# A nanobody against a Rhodococcus GAF domain protein

The target was a GAF domain-containing protein from Rhodococcus, possibly represented here by a single domain. Its binding site combined strands, helices and loops, with hydrophobic side chains lying among polar and acidic ones. All structures and outcomes below were computed rather than measured, and real binding may differ.

Target sequence: MPDSVPGHAGEMTHGEDPAHRNDDPALMLLGRTRALCEGCLDTVGVDGSAVAVFAGDTTRDLVYATDSTAESIDELQFTLGEGPCLAAYRSHRPELHADMADPAESARWPAFAPELVALGVRGIYAFPLGLWNGGRVGVLELYSDKPRTLDGAQYRAAEDCAAMLGPTVLEELDPTRYPSVWTDPALFPHGNVHVAAGMMAGQLRISPADAISRLRAMAFAEERRITALAEDIIAARVTFPPEEPRGERG

Starting nanobody: QVQLQESGGGLVQAGGSLRLSCAASGSISIILVMGWYRQAPGKQRELVAHSTWGGNTKYADSVKGRFTISRDNAKNTVYLQMNSLKPEDTAVYYCNAFVLNEFIFRGEYWGQGTQVTVSS

Modelled complex:
Amino acid sequence: MPDSVPGHAGEMTHGEDPAHRNDDPALMLLGRTRALCEGCLDTVGVDGSAVAVFAGDTTRDLVYATDSTAESIDELQFTLGEGPCLAAYRSHRPELHADMADPAESARWPAFAPELVALGVRGIYAFPLGLWNGGRVGVLELYSDKPRTLDGAQYRAAEDCAAMLGPTVLEELDPTRYPSVWTDPALFPHGNVHVAAGMMAGQLRISPADAISRLRAMAFAEERRITALAEDIIAARVTFPPEEPRGERG
Amino acid sequence: QVQLQESGGGLVQAGGSLRLSCAASGSISIILVMGWYRQAPGKQRELVAHSTWGGNTKYADSVKGRFTISRDNAKNTVYLQMNSLKPEDTAVYYCNAFVLNEFIFRGEYWGQGTQVTVSS
């Protein structure tokens, strides 16, 4: 929670679950995307899922996660700047890892894999969300709390879910139909990180990609969540004077 | 960042036609919505038409049947074909876009506007 929200949207929902947390309009936002993401659990046979949307290689946000573990997996990859989600997006090919505790499967992500296993997650599977014109939208990320190889039917079910999710999420991000989607900070938890990166880029006169990389390095070195560091930057509790060695002279 | 470049405005006689275009450039991943608003002197800016990435369109009642919006996603460009123009269509026409971009994720952008004047 966070809570207030709605005229704002909270993450955790509550409430009158029956399904609820706050209200019908919040349930209507991204409703088909959420339903597809939840339906993937049953049709694929995994323990949780999440959908992230990318705008280029460095800018992404979580759209929906079925549970707090799925949300933590996304946050961890975002904070560290490594993991199967980015890899699947960049390659346009699934990343399938039956057991991230196995060194042979985890060697590509030496910071991410130990943290993932500490969350109680063993299998992780990332499927790119494509569009029929070849465009990129994001990634469907699935996890299992036990070592698990997806068989052919499970693999096809995940591909089918990813294929339906791409167009669906874009339709539901349409601000002319769903204005709250565009303005609701709870739907896009990394929005402040992108604002902070832009402020850093301006203050240091570096590219936004370089700013994001530096912000991740700072968050990692300080053992902080990148979202908390972003809030400090936005509030001017942290600033970046132009005397940095990397200035425009490079 | 993202820039919207408009073209095609001008002076035309009532009953005539104009075609506006707006090209978006810069750090663009996906343009979710592109469209046109207009503002006549002394009036509030109003939606004329918009088109979503998926091809859905919407028109103001005052232009239905006369104006057609189309969109070329490969060129990040939106067009407004304006037929059967009336003096009431005289306004500055602004391009508008909602964009997923590499810097701030969700951005709304406006062009500088192009004047359309319909003489009787």

Residues are numbered sequentially along each chain, without an antibody numbering scheme. The nanobody's CDR1 loop met target Ala55, Val137 and the stretch from Leu170 to Trp182. CDR2 reached target Leu131 and Asn133, while CDR3 spanned target Trp182 and a pocket bordered by Val53, Phe188 and His194. Every edit was made in the nanobody, and each candidate was compared with the parent sequence, the best design up to that point.

## Leucine 32 to isoleucine and glycine 54 to glutamine

This candidate ranked higher and became the parent sequence. In CDR1, Leu32 had touched target Leu173, Pro175 and Trp182, whereas isoleucine kept only Trp182. In CDR2, glutamine reached target Glu171, where glycine had made no lasting contact. That added reach may have helped, although neither edit was tested alone.

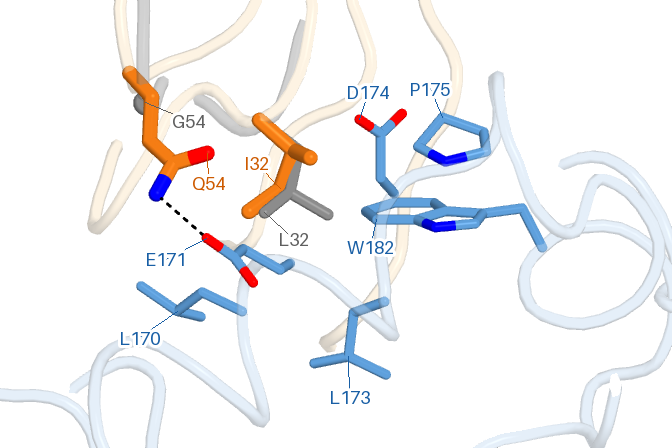
Leucine 32 to isoleucine and glycine 54 to glutamine near target Glu171 and Trp182, with old side chains gray, new ones orange and target residues blue. Dashes in these pictures mark polar contacts in a single prediction; some don't hold up in repeat predictions, and the text doesn't count them.

## Tryptophan 53 to tyrosine and isoleucine 104 to threonine

Predicted binding improved, and both edits were carried forward. Tyrosine kept tryptophan's contacts with target Leu131 and Leu170, gave up Pro167 and formed a hydrogen bond with Asn133. A ring bearing a hydroxyl plausibly suited this partly polar patch. Position 104 in CDR3 only grazed target His194 before and after.

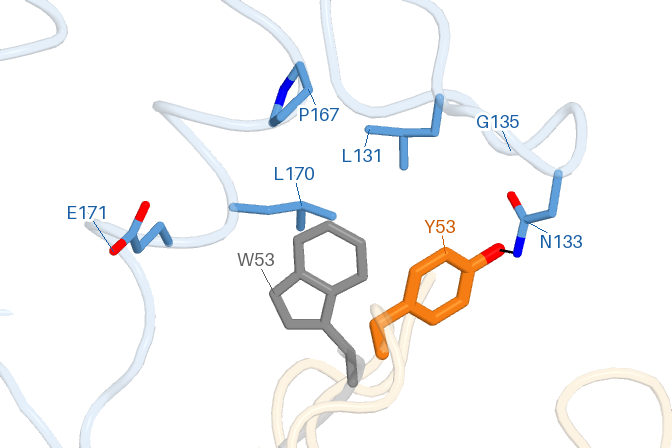
Tryptophan 53 to tyrosine beside target Leu131, Asn133 and Leu170.

## Phenylalanine 98 to asparagine and glutamate 102 to arginine

Computed binding went down with these CDR3 edits, and the parent sequence stayed. Asparagine still met target Pro175 and Trp182, but offered them less nonpolar surface. Glu102 had made hydrogen bonds to target Ala55, Asp57, Thr58 and Thr59, and arginine retained only the backbone bond to Thr59. Either loss could have mattered.

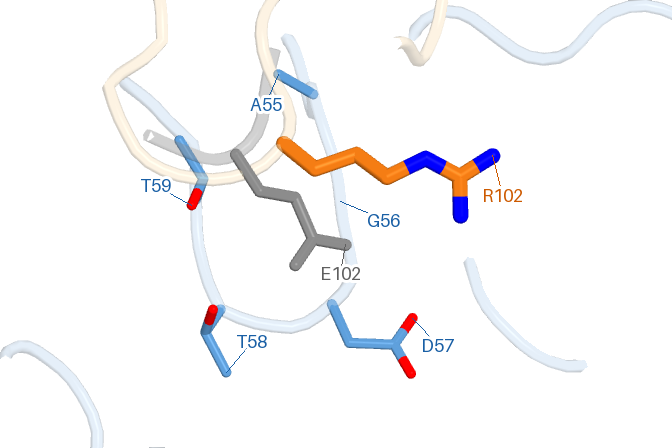
Glutamate 102 to arginine beside target Ala55 through Thr59.

## Tyrosine 53 to phenylalanine and glycine 107 to tyrosine

The candidate ranked lower and was dropped. Phenylalanine preserved the ring contacts but, lacking a hydroxyl, lost the hydrogen bond to target Asn133. Position 107 remained at the fringe of target Trp182. The missing bond was a likely cost, though replacing glycine may also have strained CDR3.

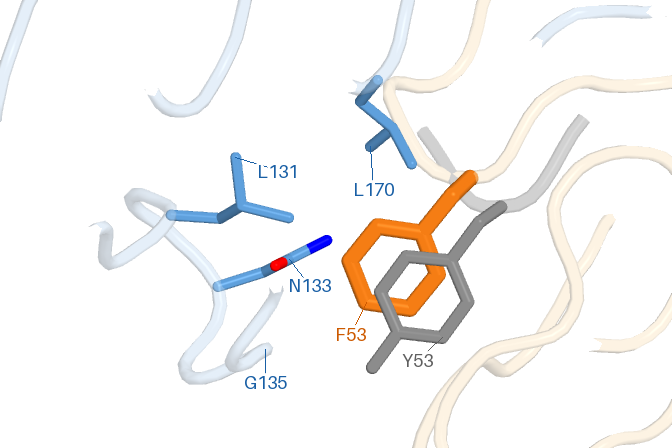
Tyrosine 53 to phenylalanine near target Leu131, Asn133 and Leu170.

## Serine 29 to aspartate and valine 33 to aspartate

Predicted affinity fell sharply, and neither CDR1 edit was kept. Asp29 stayed against target Ala55 and added a hydrogen bond to the Gly56 backbone. Val33 had rested on target Pro175 and Thr176, but its replacement sat beside target Asp174. Repulsion between the two carboxylates probably outweighed the new bond.

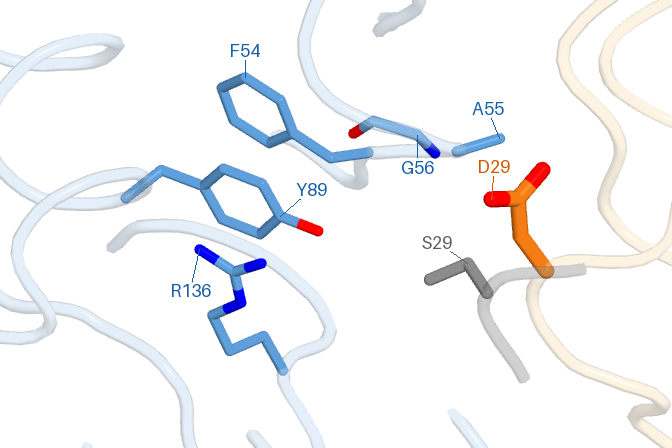
Serine 29 to aspartate near target Ala55 and Gly56.

## Threonine 52 to lysine and phenylalanine 98 to arginine

These edits were expected to hurt greatly and were discarded. Thr52 in CDR2 had only brushed target Asp174. Lysine formed a salt bridge with it, but also approached the like charge of target Arg177. Arg98 kept phenylalanine's neighbors, target Pro175 and Trp182, while bringing a charge to a largely nonpolar surface, which may have been costly.

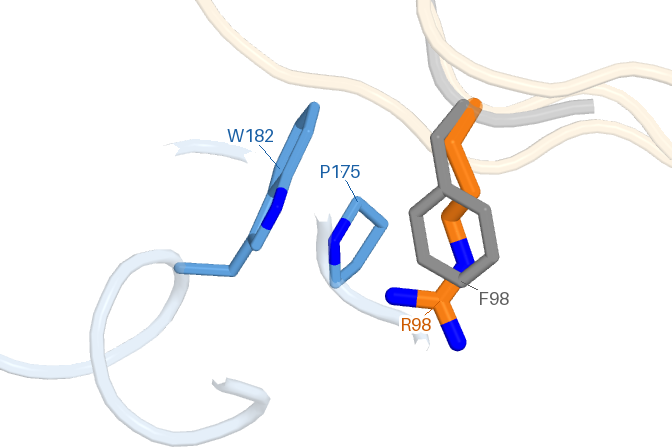
Phenylalanine 98 to arginine against target Pro175 and Trp182.

## Phenylalanine 98 to isoleucine and glutamate 102 to isoleucine

This candidate ranked far lower, leaving the parent sequence in place. It could not be positioned reliably on the target, so its contacts were unknown. The edits removed both the ring beside target Trp182 and the carboxylate beside the target's Asp57 and Thr58.

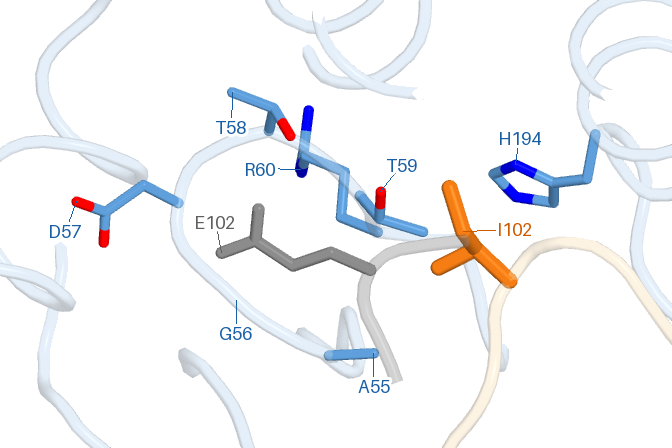
Glutamate 102 to isoleucine near target Ala55 through Arg60, with the variant laid onto the parent's pose.

## Phenylalanine 98 to isoleucine and asparagine 101 to leucine

Predicted binding was greatly reduced, and the pair was set aside. Ile98 touched target Pro175 but no longer Trp182, suggesting that hydrophobicity alone could not replace the ring. Position 101 stayed marginal to target Ala55 and Thr59, although the nanobody's adjacent Glu102 lost its backbone bonds to both.

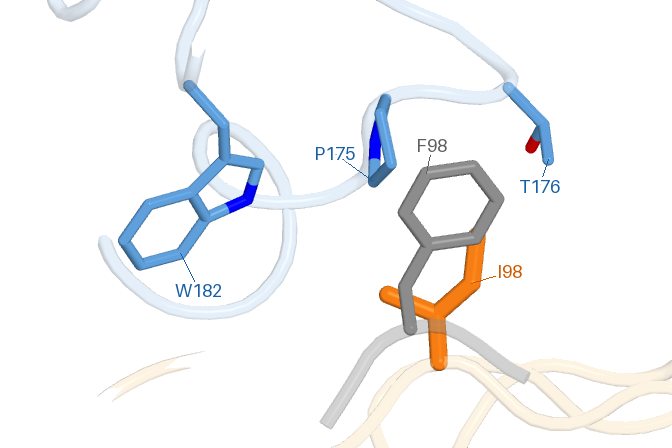
Phenylalanine 98 to isoleucine near target Pro175 and Trp182.

## Valine 99 to tyrosine and phenylalanine 105 to tyrosine

Computed binding dropped steeply with these CDR3 edits, which were not retained. Phe105 had nestled among target Val53, Ala55, Thr59, Arg60, Asp61, Phe188 and His194. Tyrosine lost Val53 and gained no hydrogen bond, so its hydroxyl may have fitted the pocket poorly. Position 99 hardly met target Trp182 in either form, but its added bulk could have disturbed the loop.

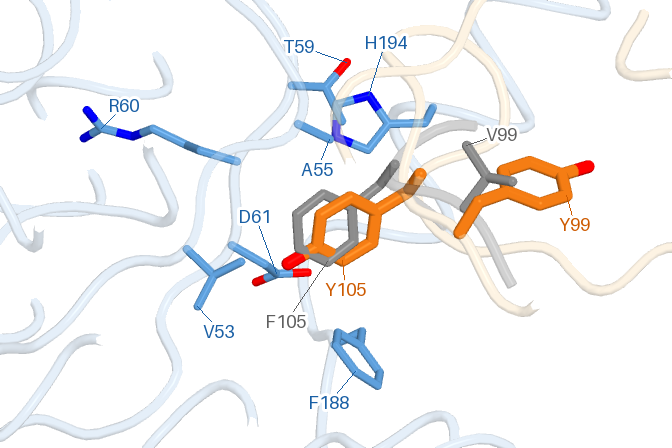
Phenylalanine 105 to tyrosine and valine 99 to tyrosine, with target Val53, Phe188 and His194 among the residues drawn.

## Valine 33 to aspartate and phenylalanine 105 to tyrosine

The combination ranked much lower and was abandoned. No dependable bound arrangement emerged. The result was consistent with the earlier concerns about an acid near target Asp174 and a hydroxyl in the pocket, but could not separate them.

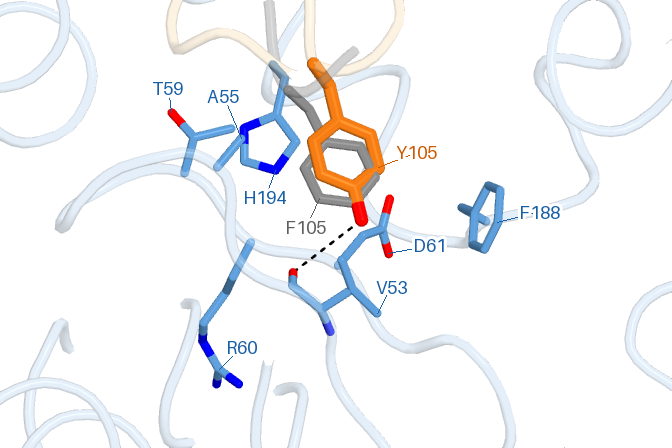
Phenylalanine 105 to tyrosine among target Val53, Asp61, Phe188 and His194.

## Serine 29 to asparagine and asparagine 101 to isoleucine

Predicted binding was essentially unchanged, so the parent sequence remained. Asn29 kept serine's contact with target Ala55 and added hydrogen bonds to Tyr89 and the backbones of Phe54 and Arg136. Position 101 remained peripheral. Losses elsewhere, including nanobody Leu100's contact with target Trp182, may have offset the new bonds.

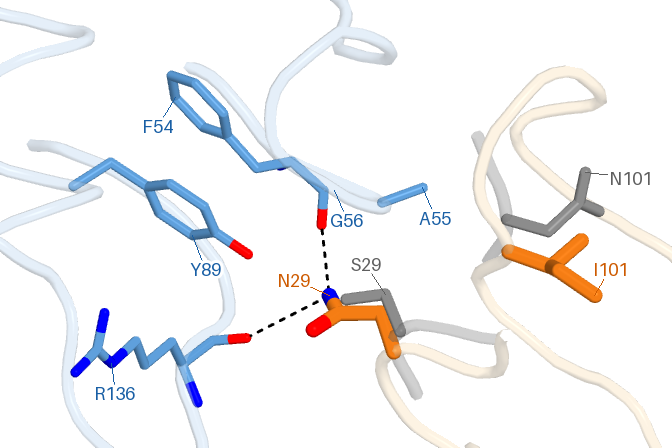
Serine 29 to asparagine and asparagine 101 to isoleucine, with target Phe54, Tyr89 and Arg136.

## Phenylalanine 98 to isoleucine and leucine 100 to glutamate

Predicted affinity fell a long way, and the edits went no further. The binding geometry was too uncertain to interpret. Both original CDR3 side chains had covered target Trp182, with Leu100 also touching Ala55, so losing a ring and adding a charge probably spoiled this hydrophobic contact.

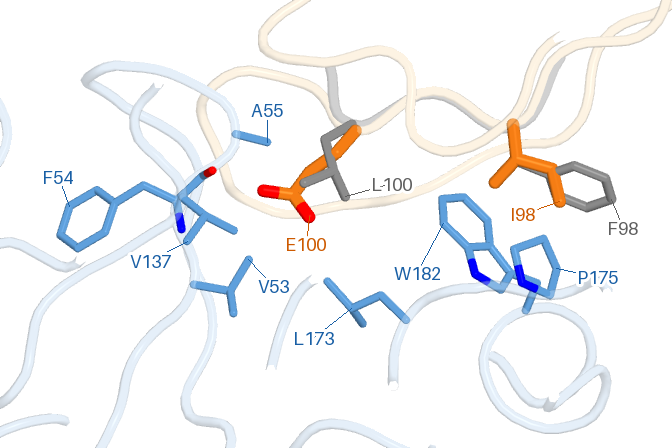
Leucine 100 to glutamate and phenylalanine 98 to isoleucine near target Ala55, Pro175 and Trp182, with the variant laid onto the parent's pose.

## Threonine 52 to asparagine and phenylalanine 103 to valine

These edits were expected to help, and the candidate became the parent sequence. Position 52 still only skimmed target Asp174. In CDR3, valine largely gave up phenylalanine's contact with target Pro208, so the edited residues' contacts did not explain the gain. Elsewhere, nanobody Ile32 met target Asp174 and nanobody Arg106 regained a hydrogen bond to the Trp182 backbone, hinting that the loops had resettled.

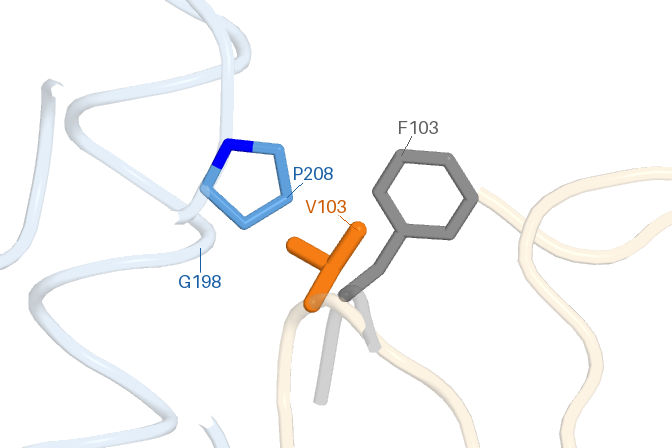
Phenylalanine 103 to valine near target Gly198 and Pro208.

## Serine 29 to valine and tyrosine 53 to threonine

Computed binding went down, and the candidate was passed over. Val29 touched target Ala55 as serine had. Thr53 lost tyrosine's contacts with target Leu131, Asn133 and Leu170. Although it carried a hydroxyl, threonine was apparently too short to reach them.

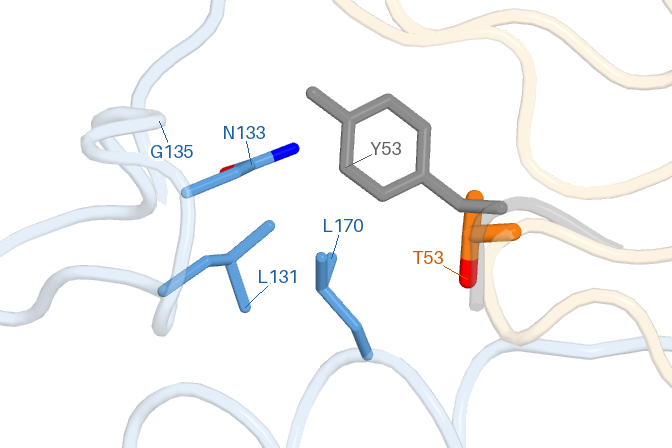
Tyrosine 53 to threonine near target Leu131, Asn133 and Leu170.

## Glutamine 54 to isoleucine and leucine 100 to valine

This candidate ranked lower and was not adopted. In the parent sequence, Gln54 now formed a hydrogen bond to the backbone of target Pro167. Isoleucine traded it for contacts with target Trp132, Leu170 and Glu171. The shorter Val100 met target Ala55 instead of Trp182. The new packing seemingly did not repay these losses.

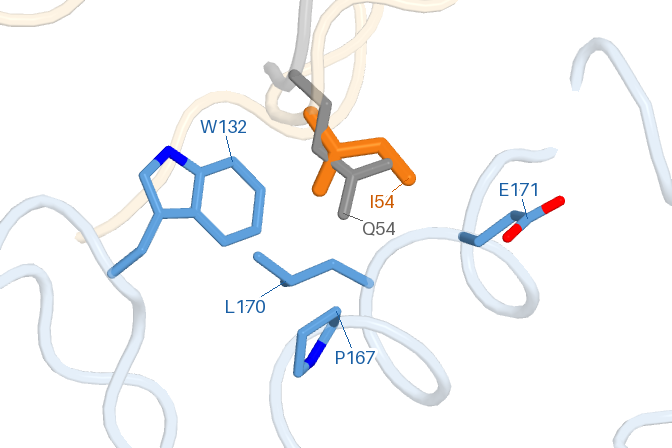
Glutamine 54 to isoleucine near target Trp132, Pro167, Leu170 and Glu171.

## Isoleucine 30 to aspartate and isoleucine 32 to valine

Predicted binding was reduced severely, and the parent sequence stood. Ile30 had lain against target Val137, whereas aspartate only brushed Phe54 and Arg136. Val32 kept target Asp174 but lost Leu170 and Trp182. Together the edits stripped hydrophobic contacts from CDR1, the likely cause of the decline.

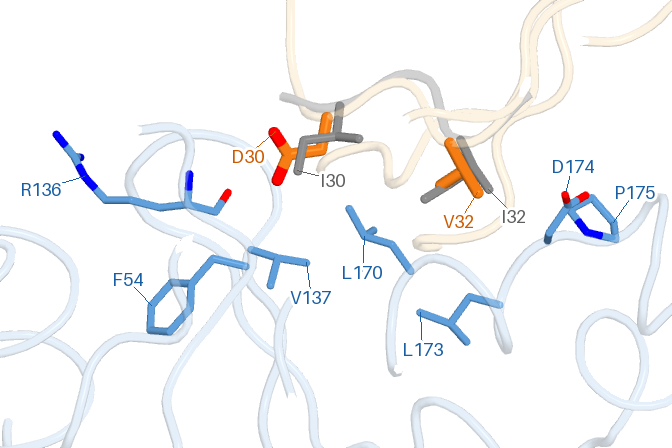
Isoleucine 32 to valine and isoleucine 30 to aspartate near target Val137, Leu170 and Asp174.

## The resulting design

The best design carried Ile32, Asn52, Tyr53, Gln54, Val103 and Thr104 in place of the starting residues. It ranked far higher than the starting nanobody, and its interface was predicted with confidence.

Final nanobody: QVQLQESGGGLVQAGGSLRLSCAASGSISIIIVMGWYRQAPGKQRELVAHSNYQGNTKYADSVKGRFTISRDNAKNTVYLQMNSLKPEDTAVYYCNAFVLNEVTFRGEYWGQGTQVTVSS

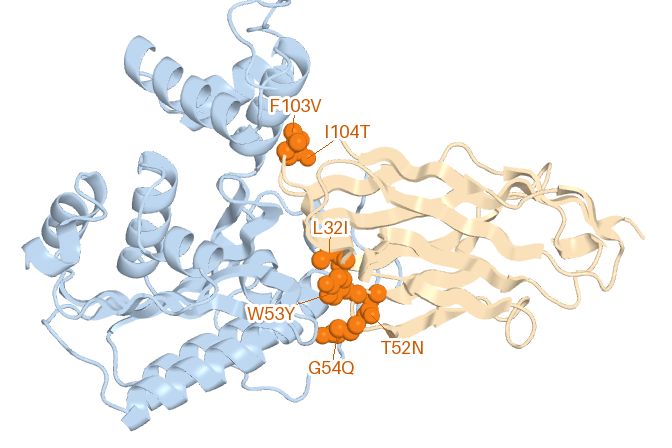
The whole final complex, with the target pale blue, the nanobody pale orange and side chains that differ from the start as orange spheres.

## What the target wants from a binder

Because edits came in pairs, individual preferences remained inferences. The predictions favored hydrophobic coverage of target Trp182 by nanobody Phe98, Leu100 and Ile32, supported by Arg106, and a plain aromatic ring at position 105 in the pocket by target Val53 and Phe188. Aliphatic side chains at 30 and 33 suited target Val137 and Thr176.

Favored polar groups had specific partners: nanobody Tyr53 with target Asn133, Gln54 with the target's Pro167 backbone, and Glu102 along the target's Thr59 segment. Positions 29 and 101 seemed more tolerant, and 103 needed no ring.

The predictions disfavored an acid at 33 beside target Asp174, charges at 30, 98 or 100, loss of the ring at 53 or 98, and a hydroxyl at 105. New hydrogen bonds or salt bridges did not raise predicted binding when hydrophobic packing was compromised alongside them.